Student: What is the target?

Tutor: A rhodanese-like domain-containing protein from Mycoplasmatota, possibly just one domain of it. The site is a mostly helical surface with hydrophobic, polar and charged side chains.

Student: We have an 80-residue minibinder against it.

Target sequence: MNEISTYQFFLLYQTKNNIKLIDVRESYEYDQYHIDGSQNIPLQLLLDKHHLFVNSLNHYYLICHNGAKSRIAAIFLANQGISATSIVGGISRWPGRLVKTAKYKSY

Starting binder: PAAAASAGRSRAFSRIFRKLLRRILKFLKRLDDEEVEEDPEEDAKDAAEIKEYMAKNPKEVSKLLKKILTPEEIEALKAL

Here is the predicted structure of the unmutated complex.
């Protein structure tokens, strides 16, 4: 199980293509604000049905509010043979822009 | 293959391990005043299995808790 600070991840995310970022917060939290390009998979869902969302061929970065839930996710995925890095400090330390889920512009 | 053998052993271990991680998640949600889905009968069964696992694997559980929780949170969890 690997860790990276929020700031170090921010620098990485700006320069590298095809980073798989999973936000393990609840959907209502994600919808209010999140890092653009991230996929929301609430931690309970990931623990219950990870095989629907992740696989051993990819490396995943995991973020939550302050780092605790993403550590749970990273430890779980490592136990399942899936490569993952937990973002220490979470989204609360994100120095970049955050976006909202668009709810009224799907037409 | 090695991934399949690990998955087989991890399936049995992963069931108890997954239950432990869910209990830790519920604990963290309660500290943050997040909604926790309550199922008292299932929670009681899980708690018994987890307590037995923790008693049989104290070093592994301690190592896990230290990776996830602060010392203050670990003490709060133990007080339950």
């Amino acid at each position: 199980m690997n860790e990276i600070s929020t700031y170090q991840f921010f620098l990485l995310y700006q320069t590298k293509n095809n980073i798989k970022l999973i936000d393990v917060r609840e959907s209502y939290e994600y919808d209010q604000y999140h890092i653009d390009g991230s996929q929301n998979i609430p931690l309970q869902l990931l623990l219950d049905k990870h095989h629907l969302f992740v696989n051993s061929l990819n490396h995943y970065y995991l973020i939550c509010h302050n780092g605790a839930k993403s550590r749970i996710a990273a430890i779980f995925l490592a136990n399942q043979g899936i490569s993952a890095t937990s973002i220490v400090g979470g989204i609360s330390r994100w120095p970049g822009r955050l976006v909202k889920t668009a709810k009224y512009k799907s037409y | 293959p090695a991934a399949a053998a690990s998955a087989g052993r991890s399936r049995a271990f992963s069931r108890i391990f997954r239950k432990l991680l869910r209990r830790i998640l519920k604990f963290l949600k309660r500290l943050d005043d997040e909604e926790v889905e309550e199922d008292p009968e299932e929670d009681a069964k899980d708690a018994a299995e987890i307590k037995e696992y923790m008693a049989k694997n104290p070093k592994e559980v301690s190592k896990l808790l230290k990776k996830i929780l602060t010392p203050e949170e670990i003490e709060a969890l133990k007080a339950l």

How should I read the results?

Tutor: Every structure and every change in binding here is computed, with nothing measured. Each variant makes swaps in the binder and is compared with the template, the best design so far.

Student: What about Lys56 to Gln? This helix 3 lysine has no lasting contact with the target.

Tutor: It is predicted to be neutral. Glutamine makes no steady contact either, and the template stays.

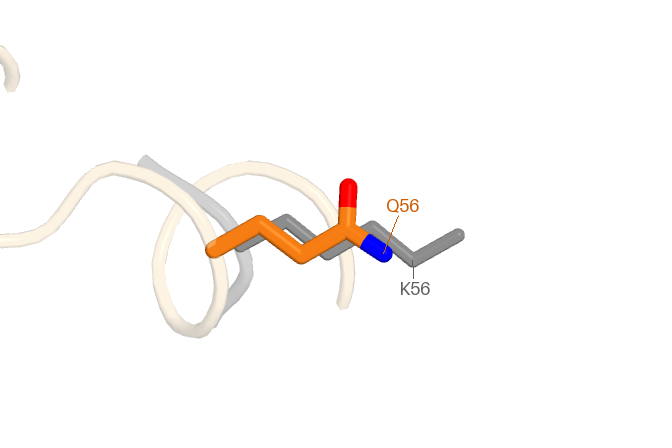
Lys56 to Gln, with no target residue near enough to draw; close-ups show old side chains gray, new ones orange and target residues blue. The close-ups each come from a single predicted structure, whose polar contacts are dashed; a bond that most other predictions lack is treated as absent in the text.

Student: And Ser14 to Lys with Phe17 to Met, in helix 2? The serine hydrogen-bonds to target Gln80, and the phenylalanine rests on target Ile75 and Asn79.

Tutor: A predicted gain, so this becomes the template. Both new residues only graze target Asn79, the lysine also brushing Gln80, while binder Leu21 now reaches target Ile75. Losing the bulky ring may let the helix settle, but neither swap is isolated.

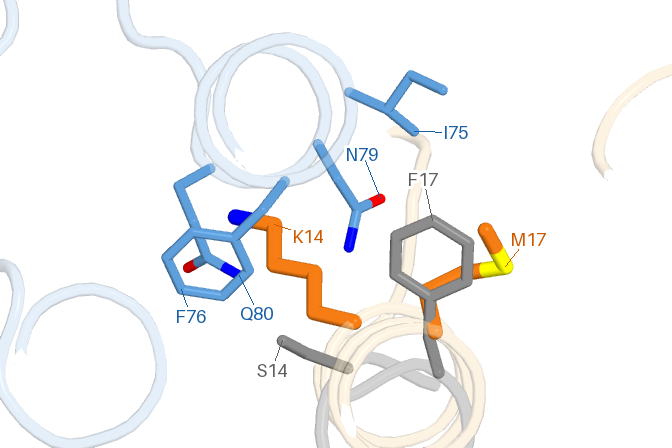
Ser14 to Lys and Phe17 to Met, with target Ile75, Phe76, Asn79 and Gln80.

Student: Lys67, in helix 4, lies against target Ile75. What does Lys67 to Tyr do?

Tutor: It is predicted to be beneficial and is carried forward. Tyrosine packs against target Met1, Glu3, Arg71 and Ile75, hydrogen-bonds to Glu3, and makes a backbone hydrogen bond with Arg71. A broad ring with a polar tip seems to suit this mixed patch.

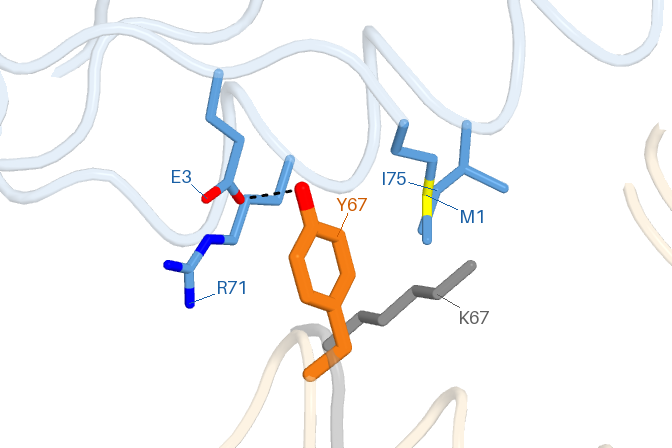
Lys67 to Tyr, with target Met1, Glu3, Arg71 and Ile75.

Student: Suppose we combine Leu25 to Lys, Lys66 to Arg and Tyr67 to Arg. Leu25, in helix 2, touches target Leu43, Gln44 and Lys69; Lys66 has no steady partner; Tyr67 holds the patch you described.

Tutor: A large predicted loss, with no reliable placement on the target. A positive charge beside target Lys69 could be costly, but the swaps share the blame.

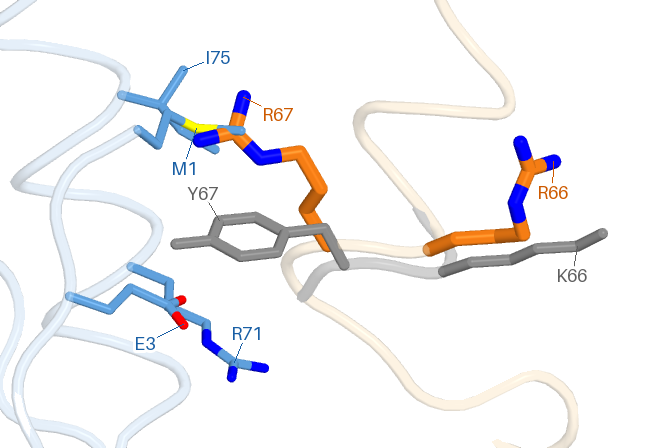
Tyr67 to Arg and Lys66 to Arg, overlaid on the earlier design's pose, with target Met1, Glu3, Arg71 and Ile75.

Student: And Tyr67 to Arg alone, at that same patch?

Tutor: It comes out behind in the prediction, though less severely. Arginine merely skims target Met1 and Arg71, and the hydrogen bonds go. A flexible, charged chain apparently cannot replace the ring.

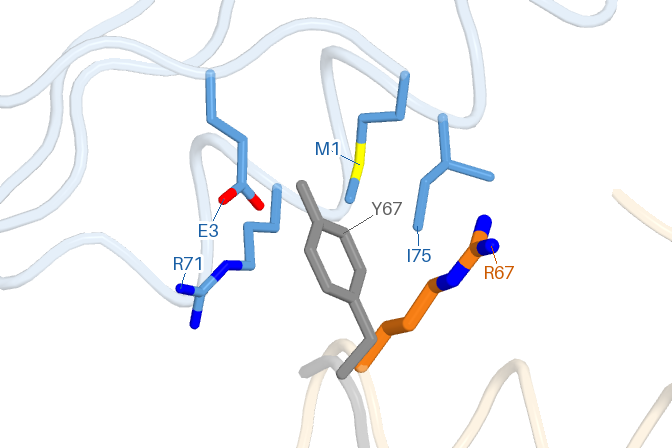
Tyr67 to Arg, with target Met1, Glu3, Arg71 and Ile75.

Student: How about Arg11 to Pro, Arg18 to Thr, Arg22 to Lys and Glu52 to Lys? Arg18 leans on target Phe76, Arg22 forms a salt bridge with target Asp48, and the others lack steady contacts.

Tutor: This variant is more likely to bind, by the model, and becomes the template. Thr18 keeps the Phe76 contact, and Lys22 keeps the bridge while adding packing on target Leu47. Pro11 and Lys52 stay clear of the target. Shorter side chains may fit more snugly, though no single swap can take credit.

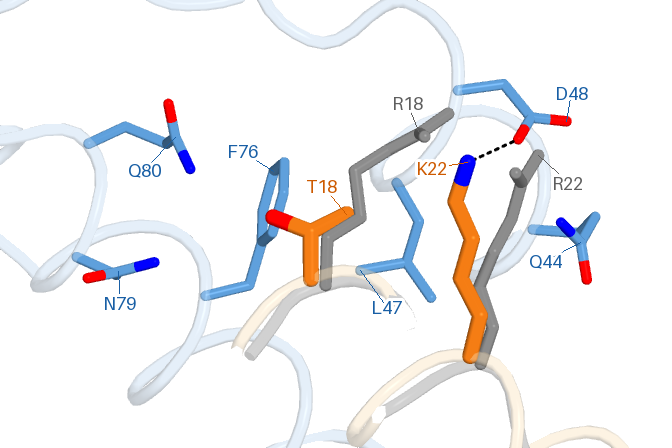
Arg18 to Thr and Arg22 to Lys, with target Gln44, Leu47, Asp48, Phe76, Asn79 and Gln80.

Student: What of Gly8 to Asn, Leu21 to Ile and Leu64 to Phe? Gly8 is in a loop with no steady contact, Leu21 nestles against target Ile72, Ile75 and Phe76, and Leu64 meets Ile75.

Tutor: The variant falls far behind in the prediction, and its position on the target is uncertain. The replacements at 21 and 64 remain hydrophobic, so shape may be the trouble, though the loop swap could contribute.

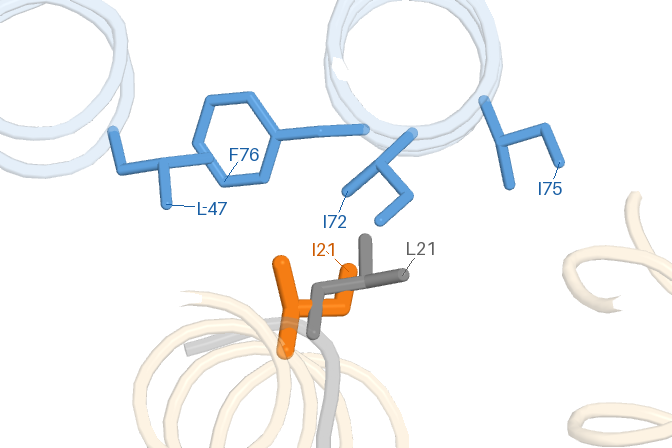
Leu21 to Ile, with target Leu47, Ile72, Ile75 and Phe76.

Student: Tyr67 spans target Met1, Glu3, Arg71 and Ile75. What happens with Tyr67 to Gln?

Tutor: That is predicted to be deleterious. Glutamine retains the Ile75 packing and the backbone bond with Arg71 but loses Met1 and Glu3, probably for lack of reach and surface.

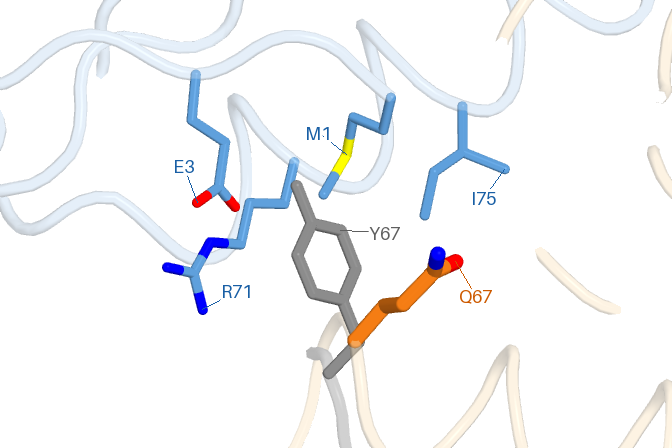
Tyr67 to Gln, with target Met1, Glu3, Arg71 and Ile75.

Student: And Pro1 to Asn, Lys14 to Leu and Arg23 to Met? Only Lys14 engages the target, packing on Asn79 with a backbone hydrogen bond.

Tutor: It comes out ahead in the prediction, giving a new template. Leu14 packs on target Asn79 without that bond, binder Met17 loses its contact there, and Asn1 and Met23 find no partner. These contacts don't explain the gain.

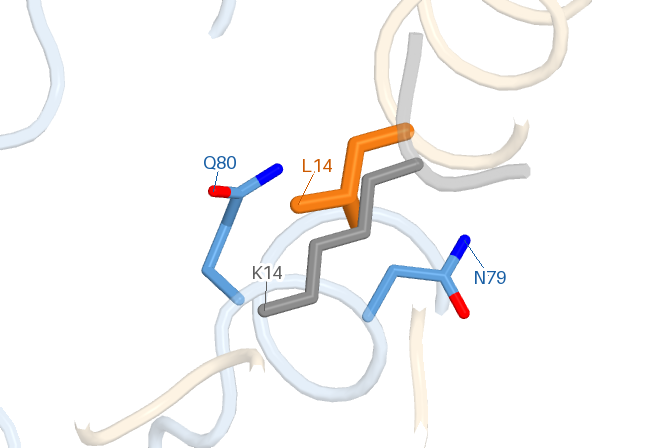
Lys14 to Leu, with target Asn79 and Gln80.

Student: Consider Asn1 to His, Thr18 to Met, Leu21 to Met and Lys22 to Arg. Asn1 is unengaged, Thr18 touches target Phe76, Leu21 sits on the Ile72, Ile75 and Phe76 cluster, and Lys22 meets target Leu47 and Asp48.

Tutor: By the model it is far less likely to bind, and no dependable pose emerges. Longer side chains along one helix face may crowd the interface, but their effects cannot be separated.

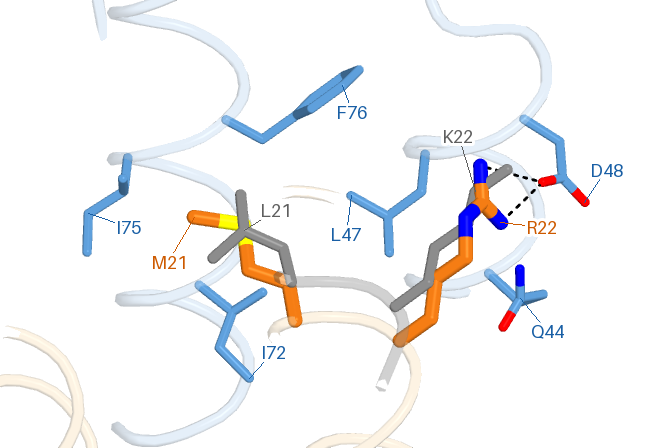
Leu21 to Met and Lys22 to Arg, with target Gln44, Leu47, Asp48, Ile72, Ile75 and Phe76.

Student: What about only Leu21 to Tyr, on that hydrophobic cluster?

Tutor: A predicted loss. Tyrosine keeps the cluster, adds target Leu47 and hydrogen-bonds to target Asn79, so extra contacts need not mean a better design. The ring may be too bulky for a spot that leucine fits.

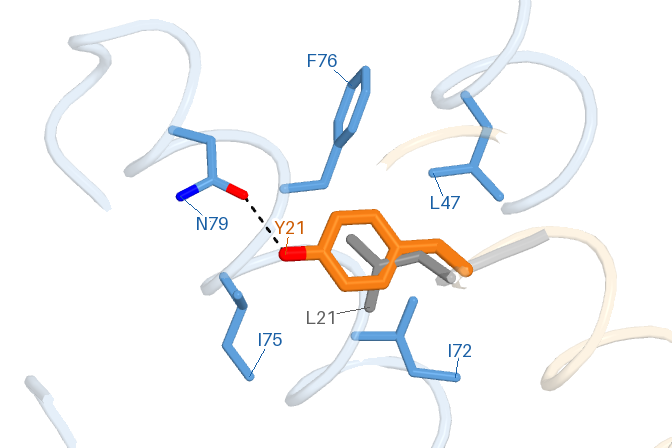
Leu21 to Tyr, with target Leu47, Ile72, Ile75, Phe76 and Asn79.

Student: How do Ser6 to Leu, Leu14 to Lys and Ile50 to Val fare? Of the old residues, just Leu14 touches the target, at Asn79.

Tutor: They come out behind in the prediction, even though Lys14 regains its backbone bond with Asn79 and binder Met17 packs there again. Leu6 and Val50 remain unengaged. This hints that leucine is preferable at 14, but other swaps accompany both comparisons.

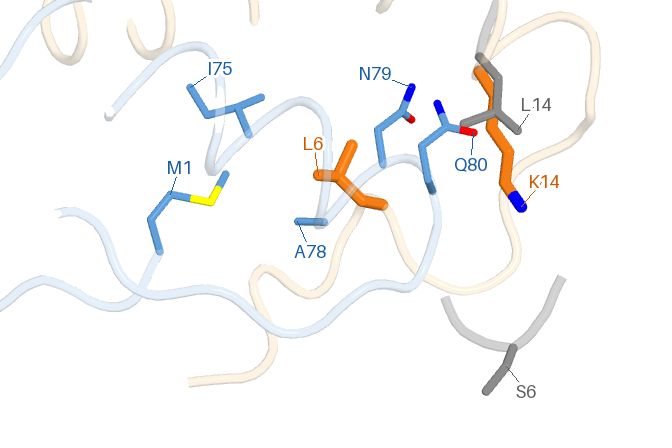
Leu14 to Lys and Ser6 to Leu, with target Met1, Ile75, Ala78, Asn79 and Gln80.

Student: Leu25 lies against target Leu43, Gln44 and Lys69. What does Leu25 to Asp give?

Tutor: A large predicted loss. Aspartate touches only Leu43 and forms no salt bridge with Lys69. The position probably needs nonpolar bulk, which would also fit the earlier variant with lysine here.

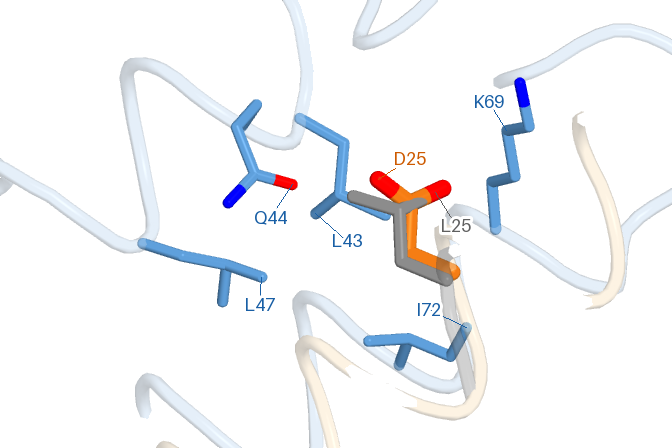
Leu25 to Asp, with target Leu43, Gln44, Leu47, Lys69 and Ile72.

Student: And Thr18 to Ser with Tyr67 to Glu? Thr18 rests on target Phe76, and Tyr67 bonds to target Glu3 while covering its neighbors.

Tutor: The pair is predicted to be strongly deleterious. Serine loses Phe76, glutamate only brushes target Met1, Arg71 and Ile75, and binder Leu21 slips off Ile75. A new backbone bond between binder Ile68 and target Arg71 doesn't compensate. Lost packing and a negative charge near Glu3 may both matter.

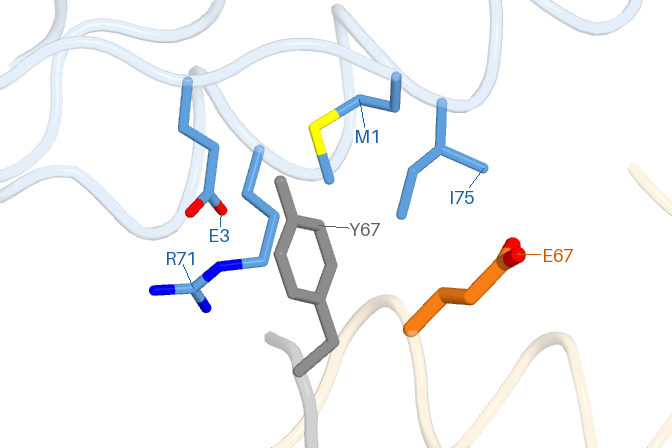
Tyr67 to Glu, with target Met1, Glu3, Arg71 and Ile75.

Student: What about Leu64 to Val, Lys66 to Arg and Leu77 to Phe? Leu64 packs against target Ile75, and the others have no steady contact.

Tutor: The prediction is essentially unchanged, so the template stands. Valine only grazes Ile75, and Arg66 and Phe77 stay off the target. Close packing from 64 seems dispensable.

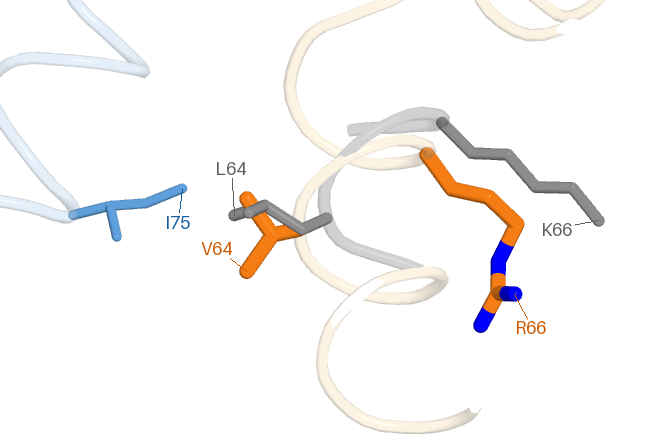
Leu64 to Val and Lys66 to Arg, with target Ile75.

Student: Take Leu14 to Lys, Leu64 to Val and Tyr67 to Lys. The old residues contact target Asn79, Ile75 and the Glu3 patch, respectively.

Tutor: This variant is less likely to bind, by the model. Lys14 and binder Met17 engage Asn79, but Val64 loses contact and Lys67 keeps only Ile75. Removing the tyrosine is a likely cause, given the single swaps there.

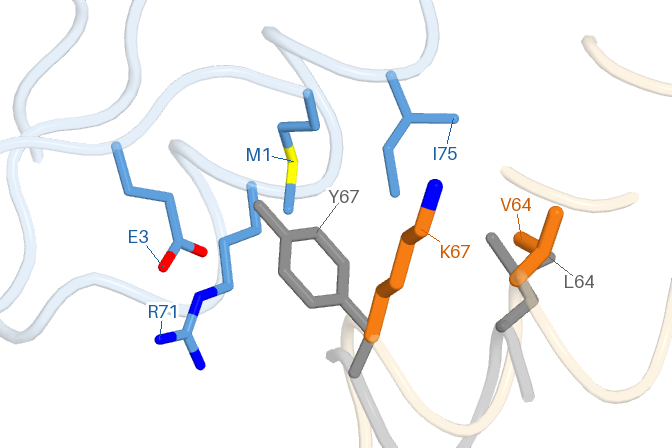
Tyr67 to Lys and Leu64 to Val, with target Met1, Glu3, Arg71 and Ile75.

Student: And Ala3 to Pro, Ala4 to Gly and Ser6 to Pro in helix 1, plus Tyr67 to Gln? Ala4 skims target Asn79, Ala3 and Ser6 are unengaged, and Tyr67 occupies its usual patch.

Tutor: The predicted loss is large. None of the new helix 1 residues holds the target, and Gln67 touches only target Met1 and Ile75. Glutamine alone costs less, so proline and glycine may add harm by destabilizing that helix.

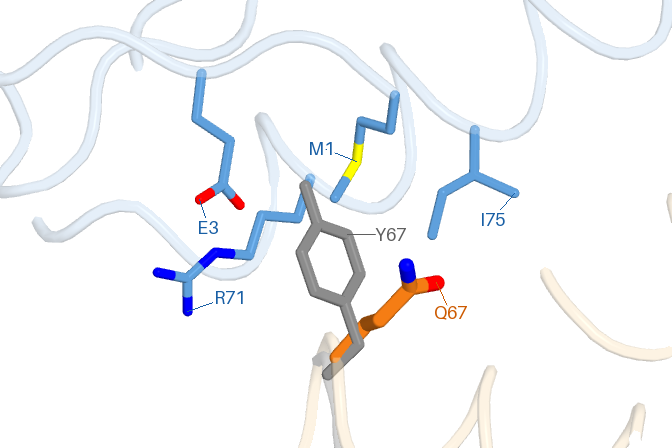
Tyr67 to Gln, with target Met1, Glu3, Arg71 and Ile75.

Student: What follows from Leu14 to Arg with Leu21 to Glu? Those leucines pack on target Asn79 and the hydrophobic cluster, respectively.

Tutor: The variant ends up far behind in the prediction, without a trustworthy pose. Burying a carboxylate against target Ile72, Ile75 and Phe76 is the likeliest problem, though Arg14 may contribute.

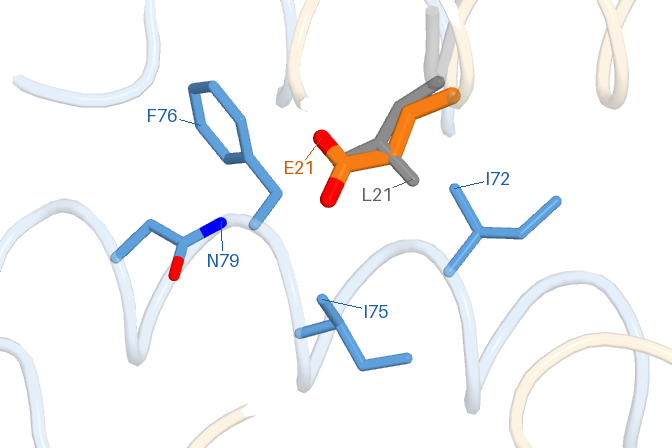
Leu21 to Glu, with target Ile72, Ile75, Phe76 and Asn79.

Student: And the binder's Glu75 to Lys, in helix 5, where it has no steady target contact?

Tutor: It is predicted to be neutral and isn't kept. Lysine is equally unengaged, so the charge there seems to matter little.

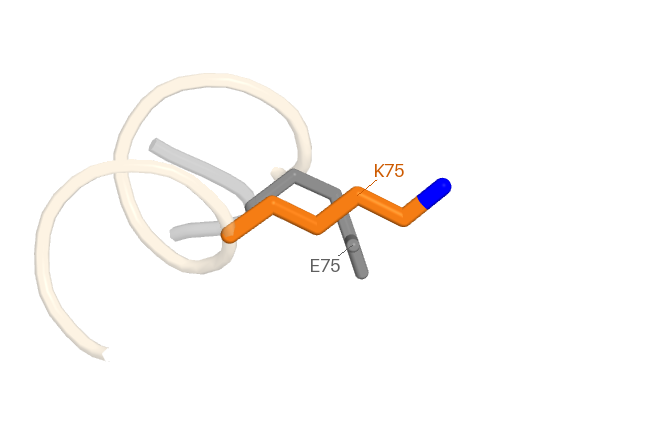
Glu75 to Lys, with no target residue near enough to draw.

Student: Which design is best overall?

Tutor: The current template, carrying Asn1, Pro11, Leu14, Met17, Thr18, Lys22, Met23, Lys52 and Tyr67. It comes out far ahead of the start in the prediction, with a confidently modelled interface.

Final binder: NAAAASAGRSPAFLRIMTKLLKMILKFLKRLDDEEVEEDPEEDAKDAAEIKKYMAKNPKEVSKLLKYILTPEEIEALKAL

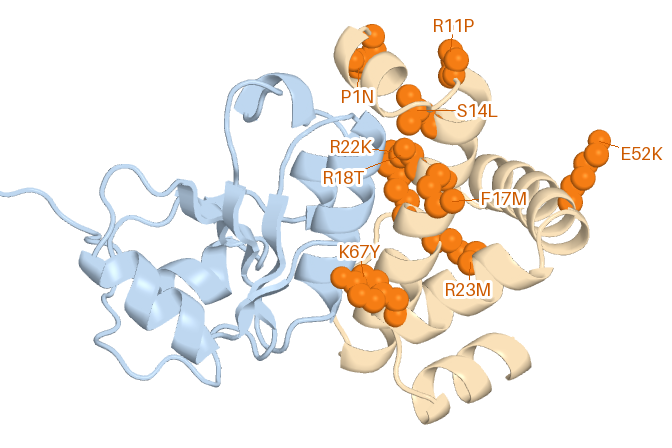
The final complex, with the target pale blue, the binder pale orange and side chains that differ from the start as orange spheres.

Student: So what does this target want from a binder?

Tutor: The predictions favor hydrophobic packing on target Ile72, Ile75 and Phe76, centered on binder Leu21 and supported by Thr18, Ile24, Ile68 and, less critically, Leu64. They favor leucine at 25, against target Leu43, Gln44 and Lys69, and tyrosine at 67, whose ring covers the neighboring patch and whose hydroxyl can reach target Glu3.

Around these, binder Lys22, Lys29 and Glu34 form salt bridges with target Asp48, Glu26 and Lys69, respectively, while binder Arg9 and Leu14 meet target Asn79, though none of these is tested alone. The predictions argue against charge at 21 or 25, a bulky ring at 21, flexible polar or charged replacements for Tyr67, and possibly helix-breaking residues in helix 1.